# Reading a minibinder's interface with a Panacea domain protein

The target is an antitoxin SocA-like Panacea domain-containing protein from Bacteroidota. Its binding site combines exposed helix faces with neighbouring loops, and a 64-residue minibinder lays two helices across it.

The target sequence, possibly one domain of the full protein: MKSIDLGHIVTHFINQKGDTISHKKLHKLIYYVEAWNLVHLNIPIVDENFEAWVHGPVIPQLYQELKEFGFNDIKVVNDEFDTVDEEIEAIIRKNNLTTDQLDLIYSVLNKYGGLNSLELELLTHNEVPWIEARNGYAPHQPCNNIITKERMKEFYSAMN

The starting binder: QFFSKKLSKREQLEEYYKGLLKLLKIYQIIIAEEINTDLPAAKFDMKELQTLKKYIKETKEKLQ

Predicted complex (target, then binder):
């Protein structure tokens, strides 16, 4: 599926708990959804690749699509639907999401969704996939090296 | 790192604190560059820096 469609699911989950979500947090949650989908379902769910940016894993195409929100907290609203629940049901149908895929998405969000963007950033900075992709770059230096999905699967599989 | 099975709760908190200090250095460098080049991200990163300083203070108090 496209990362923006997954972004709507993630944002809806956070909003249902009475919270809002930043770009940085959204990218990290999508990263962990992909990582654990690779581990448990053996296939990617996200079409795009992650780059090892200063603040952690980022999908550049998603970054550009979210740019209209600036650096404020995100509310994802689609005028084509009367409710957010109708939008999410349409995304599920559009992408043919299975029960196993949905259960895994919500399991990941339950595990990580309580962490703030700084905690998630710190978490990714201490994990091999991001660290290796940064090889040769200073911690503050811009980098667009790809965090490979193969390395994500290998590392998170070894975490158990 | 926060949930390492091999580390005690205090050792996990110590590693978290060290991580926050490393992140503080990154934010200070980036914000200085953003201000010097008049980038709009500076405002957002300064807000994140204040949150980071708060967590550093709280974590230090828990370790004492």

At the start, binder helix 1 runs from target L122 and E121 toward the loop carrying P139 and H140. Helix 2 passes target F71, K24 and L118. Nothing here has been measured in a lab: the structures and all effects on binding are computed. Each design mutates the best sequence so far, which we call the working design.

## Along the two helices

The first design combines I26V, I30Y and L52E. In the starting binder, I26 rests on target P139, I30 rests on target V54, and L52 grazes target L118. Following these mutations, the complex is predicted to be far less stable.

No reliable pose emerges. Tyrosine may be too bulky beside the target's loops, or glutamate may sit badly next to a leucine, but the effects cannot be separated. The start remains the working design.

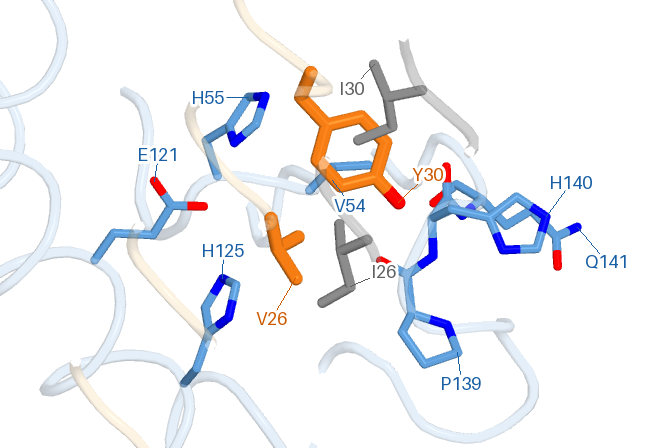
I30Y and I26V laid onto the earlier pose, with old side chains gray, new ones orange, and target residues including V54, H55, P139 and H140 blue. Only one of the repeated predictions is pictured each time, with dashes for its possible hydrogen bonds; the description keeps to bonds found in a majority of the models.

Next, I30V alone shortens the side chain lying against target V54. What this does, basically, is boost predicted binding.

The valine only brushes target V54, H55 and H140, and binder E48 loses its packing against target L118. Contacts alone do not explain the gain, though a smaller residue may let the helix settle more comfortably. I30V is carried forward.

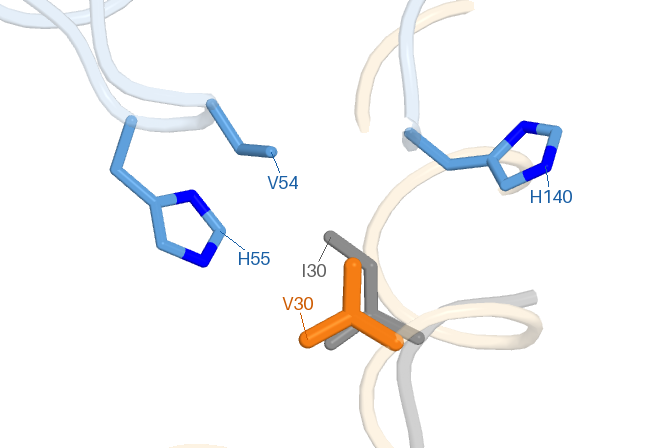
I30V beside target V54, H55 and H140.

F3S, E48Q and T51W come together. Binder F3 has no steady partner, E48 lightly touches target K24, S117 and L118, and T51 sits against that same leucine. Against the working design, this variant loses on predicted affinity.

Q48 hydrogen-bonds to target S117 and packs against L118, which W51 hardly touches. Tryptophan may fit this spot less well than the compact threonine, although it is not tested alone. The mutations are dropped.

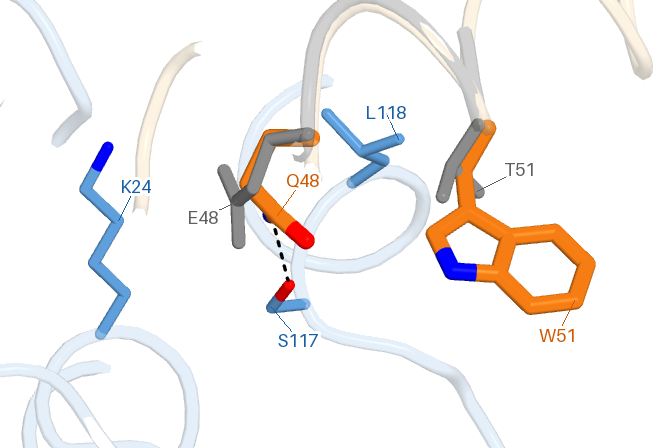
E48Q and T51W with target K24, S117 and L118.

F2Y, I26T and I29Q alter side chains that lie against target L123, P139 and H140, respectively. Compared with the working design, the variant ranks far lower for modelled binding.

It has no dependable pose and is set aside. Each mutation adds a polar group at a packing contact, so one plausible cost is stripping water from those groups without offering them new partners.

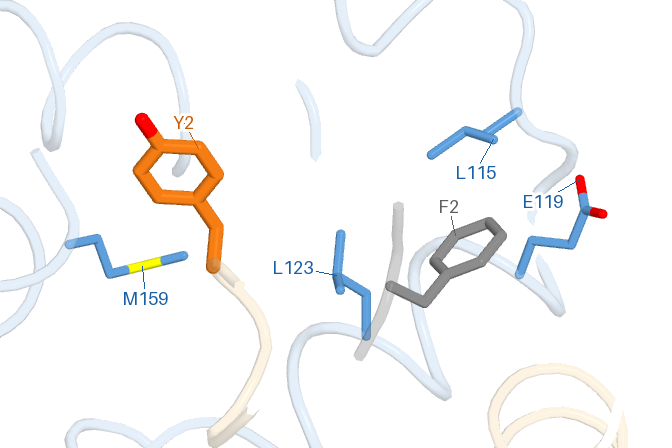
F2Y laid onto the earlier pose, near target L115, E119, L123 and M159.

## Around target K24, E121 and L122

The next design carries K5S, K22R and D45N. Neither binder lysine has a lasting target contact, while D45 forms a salt bridge with target K24. With these mutations, binding is expected to be better.

N45 holds target K24 through a hydrogen bond, R22 grazes target L122 and N126, and S5 stays free. Elsewhere, binder D38 gains a salt bridge to target K67, and F44 reaches target N72. These additions may outweigh the lost charge pair, though no single mutation can claim the credit. All three join the working design.

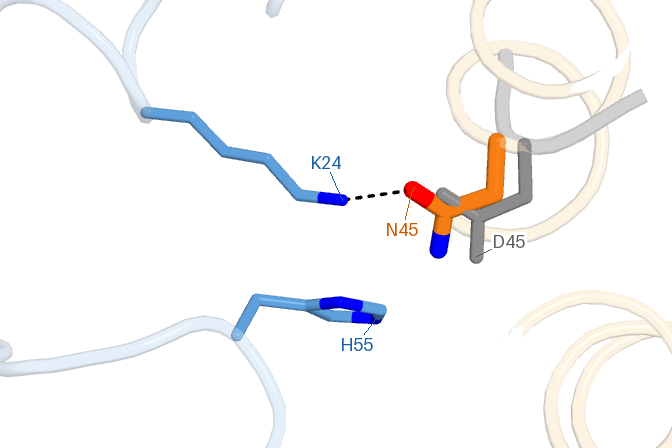
D45N beside target K24 and H55.

Y16K replaces a helix 1 ring that lies on target L122. Following Y16K, the modelled complex is less stable.

The lysine scarcely reaches that leucine. Binder L20 picks up contact with it, but the bridge from D38 to target K67 disappears. A broad ring probably covers an exposed leucine better than a flexible, charged chain does. Y16 stays.

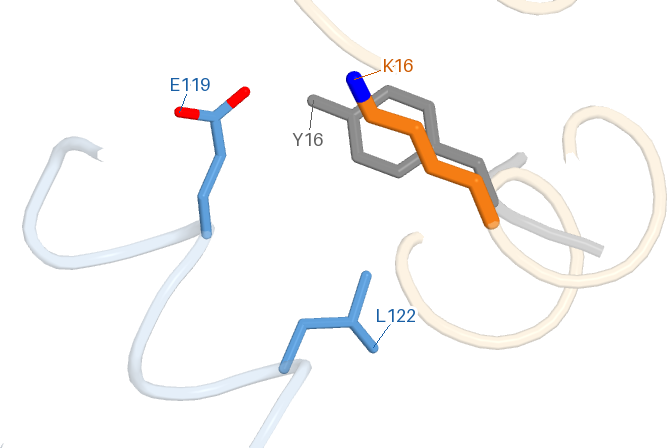
Y16K with target E119 and L122.

Y27K is paired with D38E. Binder Y27 hydrogen-bonds to target K24 and E121 while nestling against H55, L118 and E121; D38 pairs with target K67. The effect is to reduce predicted binding sharply.

K27 makes a salt bridge to target E121 and still touches H55, but it brings a positive charge close to target K24. E38 has no steady contact. Repulsion, loss of the ring and the broken bridge may all contribute, and neither mutation is kept.

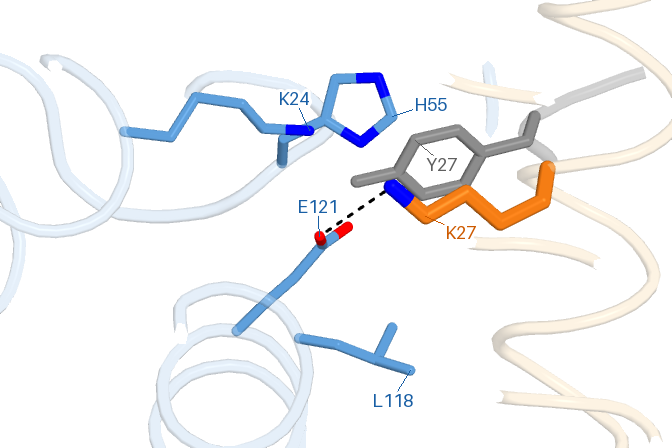
Y27K among target K24, H55, L118 and E121.

## The face of helix 2

E48M replaces a glutamate that now hydrogen-bonds to target S117. Against the working design, the E48M variant loses on computed affinity.

Methionine leans on target L118 instead, while binder F44 loses contact with target S22 and N72. The added nonpolar contact apparently does not repay the loss of a polar group near target S117 and K24. E48 is retained.

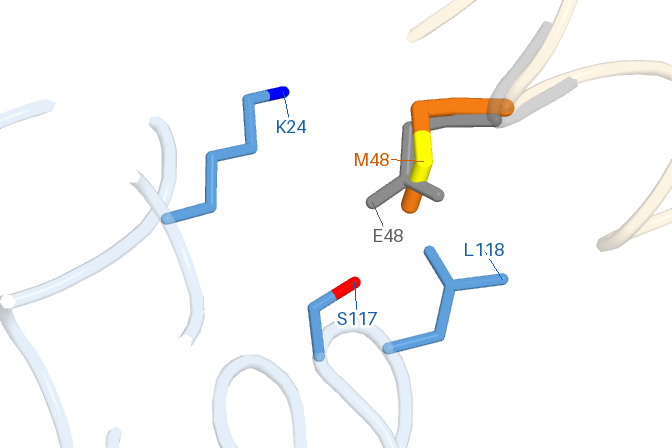
E48M near target K24, S117 and L118.

L20P, A41E and E48A follow. Binder L20 brushes target L122, A41 brushes target Y63 and F71, and E48 supplies the hydrogen bond to target S117. Benchmarked against the working design, this variant ranks far lower for predicted binding.

It cannot be placed on the target with confidence and is discarded. Proline lacks the backbone NH that a helix uses for hydrogen bonding, so it may disrupt the middle of helix 1. A new charge beside aromatic rings and the missing glutamate could add to the cost.

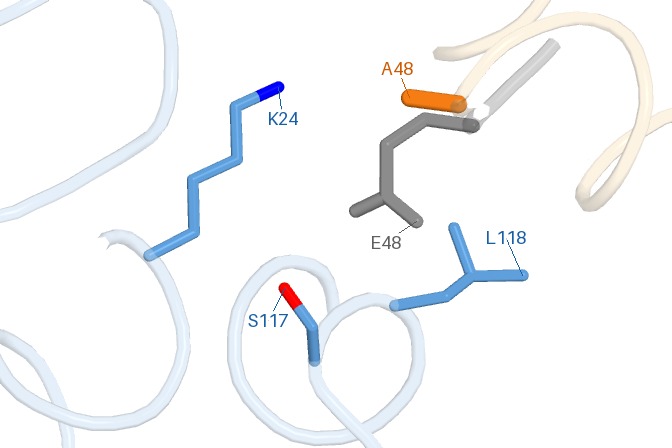
E48A with target K24, S117 and L118.

Another design combines F44E, N45D and L52A. Binder F44 spreads across target S22, H23, K24, F71 and N72. N45 hydrogen-bonds to target K24, and L52 skims target L118. If these mutations are made, binding is predicted to be comparable.

E44 hydrogen-bonds to target H23, and D45 restores the salt bridge to target K24. Polar contacts, along with new ones on helix 1, may offset the lost aromatic packing. The tie leaves the working design unchanged.

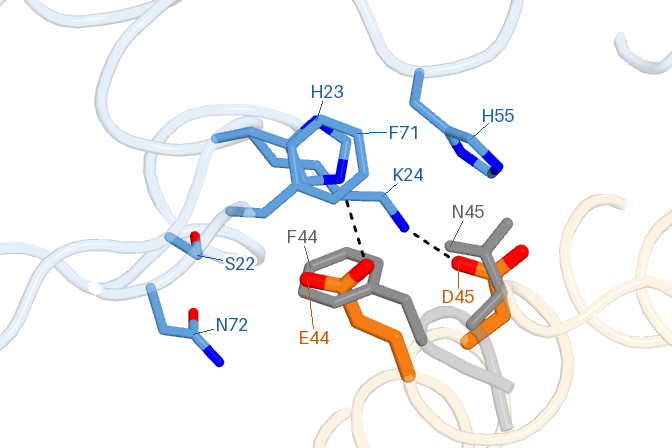
F44E and N45D with target residues including S22, H23, K24 and F71.

A41M, F44I and L52W act on the same face, where A41 lightly touches target Y63 and F71, F44 covers the patch around target H23, and L52 just reaches target L118. Following these mutations, the computed complex is much less stable.

M41 and W52 press more fully on those partners, but I44 keeps only target F71. Binder Y27 and T51 lose their packing on target L118, and E48 loses its hydrogen bond. The larger side chains may gain local contact by displacing their neighbours. None is carried forward.

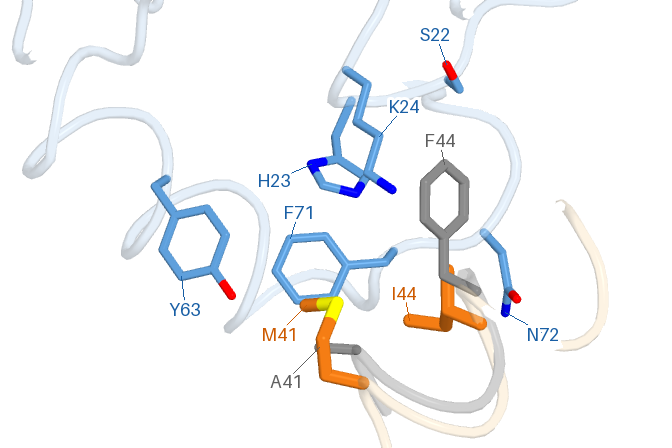
F44I and A41M with target residues including H23, K24, Y63 and F71.

## The binder's N-terminus and the patch around target F71

F3S and P40W change two residues with only glancing contacts: F3 with target N126, and P40, at the start of helix 2, with target F71. What the pair does is improve predicted binding.

W40 settles against target H23, Y63, L66, K67 and F71, and binder D38 adds a hydrogen bond to target Y63. S3 has no steady partner, and F2 loses its packing on target E119 and L123. The large ring covering a partly hydrophobic patch is the likeliest explanation, though P40W is not isolated. Both mutations enter the working design.

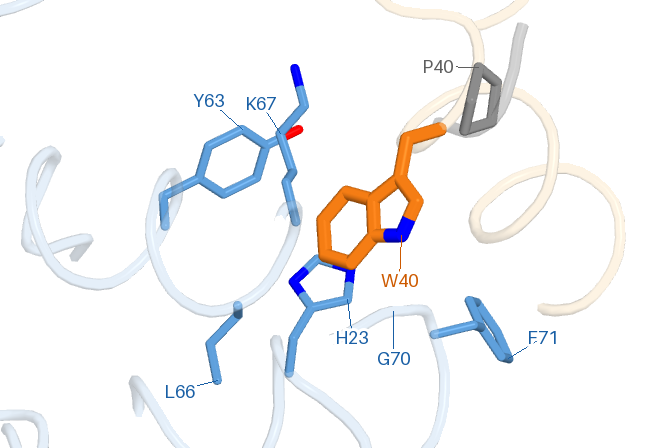
P40W among target H23, Y63, L66, K67, G70 and F71.

F44H swaps the ring that now contacts target S22, H23, K24 and F71. If F44H is made, binding is expected to be similar.

Histidine packs only against target H23, while binder E48 gains a salt bridge to target K24. As in the design containing F44E, polar contacts may compensate for reduced packing. The working design keeps F44.

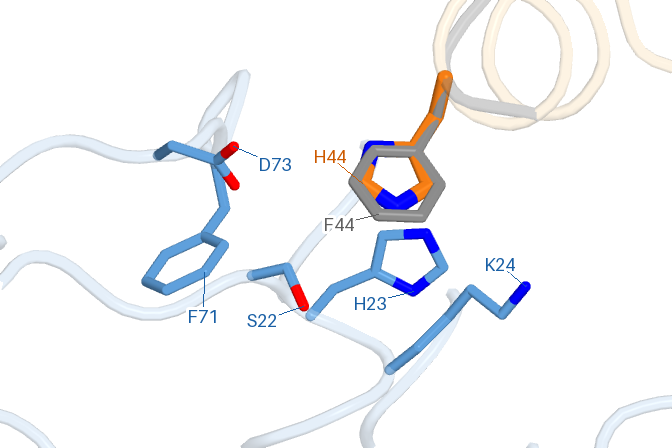
F44H beside target S22, H23, K24, F71 and D73.

F2V shrinks a loop residue that by now only grazes target M159. Following F2V, the modelled complex is about equally stable.

V2 makes no lasting contact, and binder F44 slips off target F71. Position 2 probably contributes little in this arrangement. The mutation is not adopted.

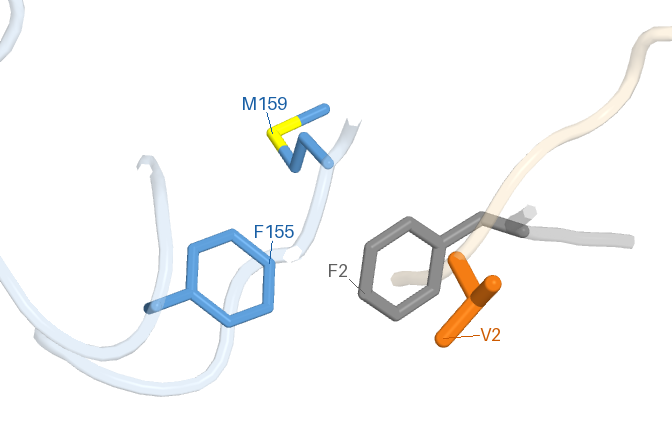
F2V near target F155 and M159.

L23I, W40Y and A41Y are made together. Binder L23 lies on target E121 and L122, W40 covers the patch between target H23 and K67, and A41 brushes target Y63. Against the working design, the variant loses heavily on predicted affinity.

Y40 retains only target Y63 and K67, and Y41 skims target H55 and Y63. I23 adds target L118 to its contacts, but Y27 loses its hold on target L118 and E121, including the hydrogen bond to the latter. Reduced coverage at position 40 and a disturbed Y27 are both plausible causes. The working design stands.

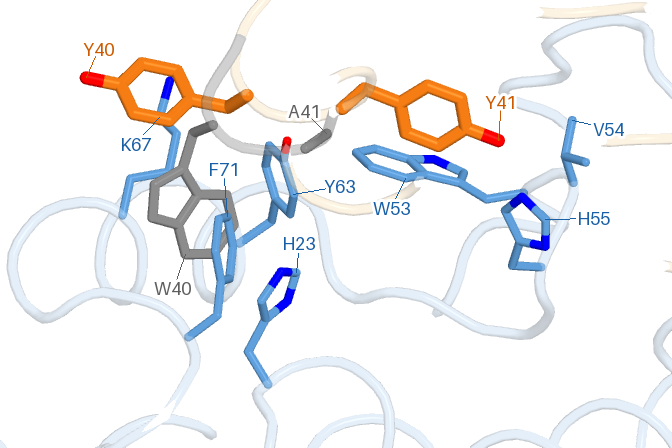
W40Y and A41Y with target residues including H23, H55, Y63, K67 and F71.

Y16K and W40P replace the tyrosine resting on target E119 and L122 and the tryptophan on the patch around target F71. Set beside the working design, this variant ranks far lower for computed binding.

K16 still meets target L122, but P40 has no steady contact, and binder D38 loses its links to target Y63 and K67. Y16K alone costs less in an earlier background, which suggests that removing the tryptophan adds to the loss. Neither mutation is kept.

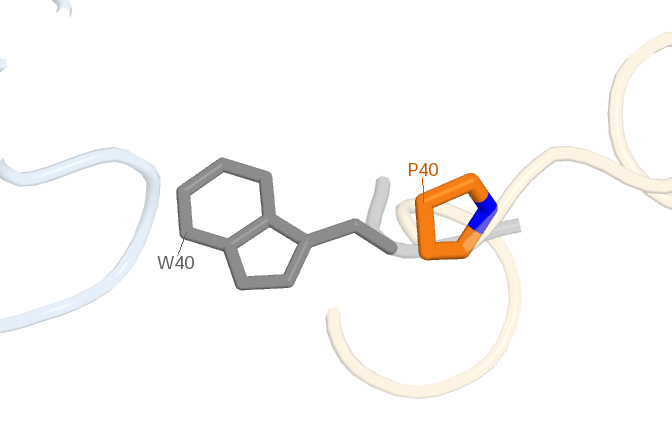
W40P, with the old binder laid onto the new pose and no target residue close enough to draw.

## What this target wants

The best design overall is the one produced by F3S and P40W, which also carries I30V, K5S, K22R and D45N. It ranks far above the start for predicted binding, and its interface is modelled with confidence.

Its sequence: QFSSSKLSKREQLEEYYKGLLRLLKIYQIVIAEEINTDLWAAKFNMKELQTLKKYIKETKEKLQ

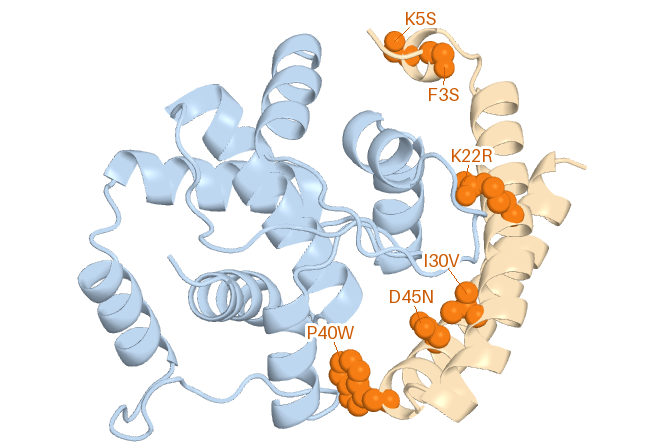
The whole final complex, with the target pale blue, the binder pale orange, and side chains that differ from the start as orange spheres.

On binder helix 1, the predictions favor a ring over lysine at position 16, against target L122. They also favor tyrosine at 27, where it packs against target H55 and L118 and hydrogen-bonds to the oppositely charged K24 and E121. Binder L23, I26 and I29 supply nonpolar packing, though these, like Y27, are varied only alongside other mutations. At position 30, valine is preferred to isoleucine.

On helix 2, the favored arrangement puts tryptophan at 40 against target H23, Y63, L66, K67 and F71, with binder D38 in the preceding loop pairing with that lysine. Position 45 offers a polar partner to target K24, glutamate at 48 meets target S117, and binder T51, L52 and Y55 surround target L118. Position 44 appears to tolerate polar replacements that keep contact with target H23, and the N-terminal phenylalanines seem dispensable once W40 is present.

The predictions argue against methionine at 48. More tentatively, because the mutations come in groups, they disfavor a positive charge at 27, proline in the middle of helix 1, polar residues at 26 and 29, and extra bulk at 30, 41, 51 or 52. A new contact is worth judging by what happens to the rest of the interface when it forms.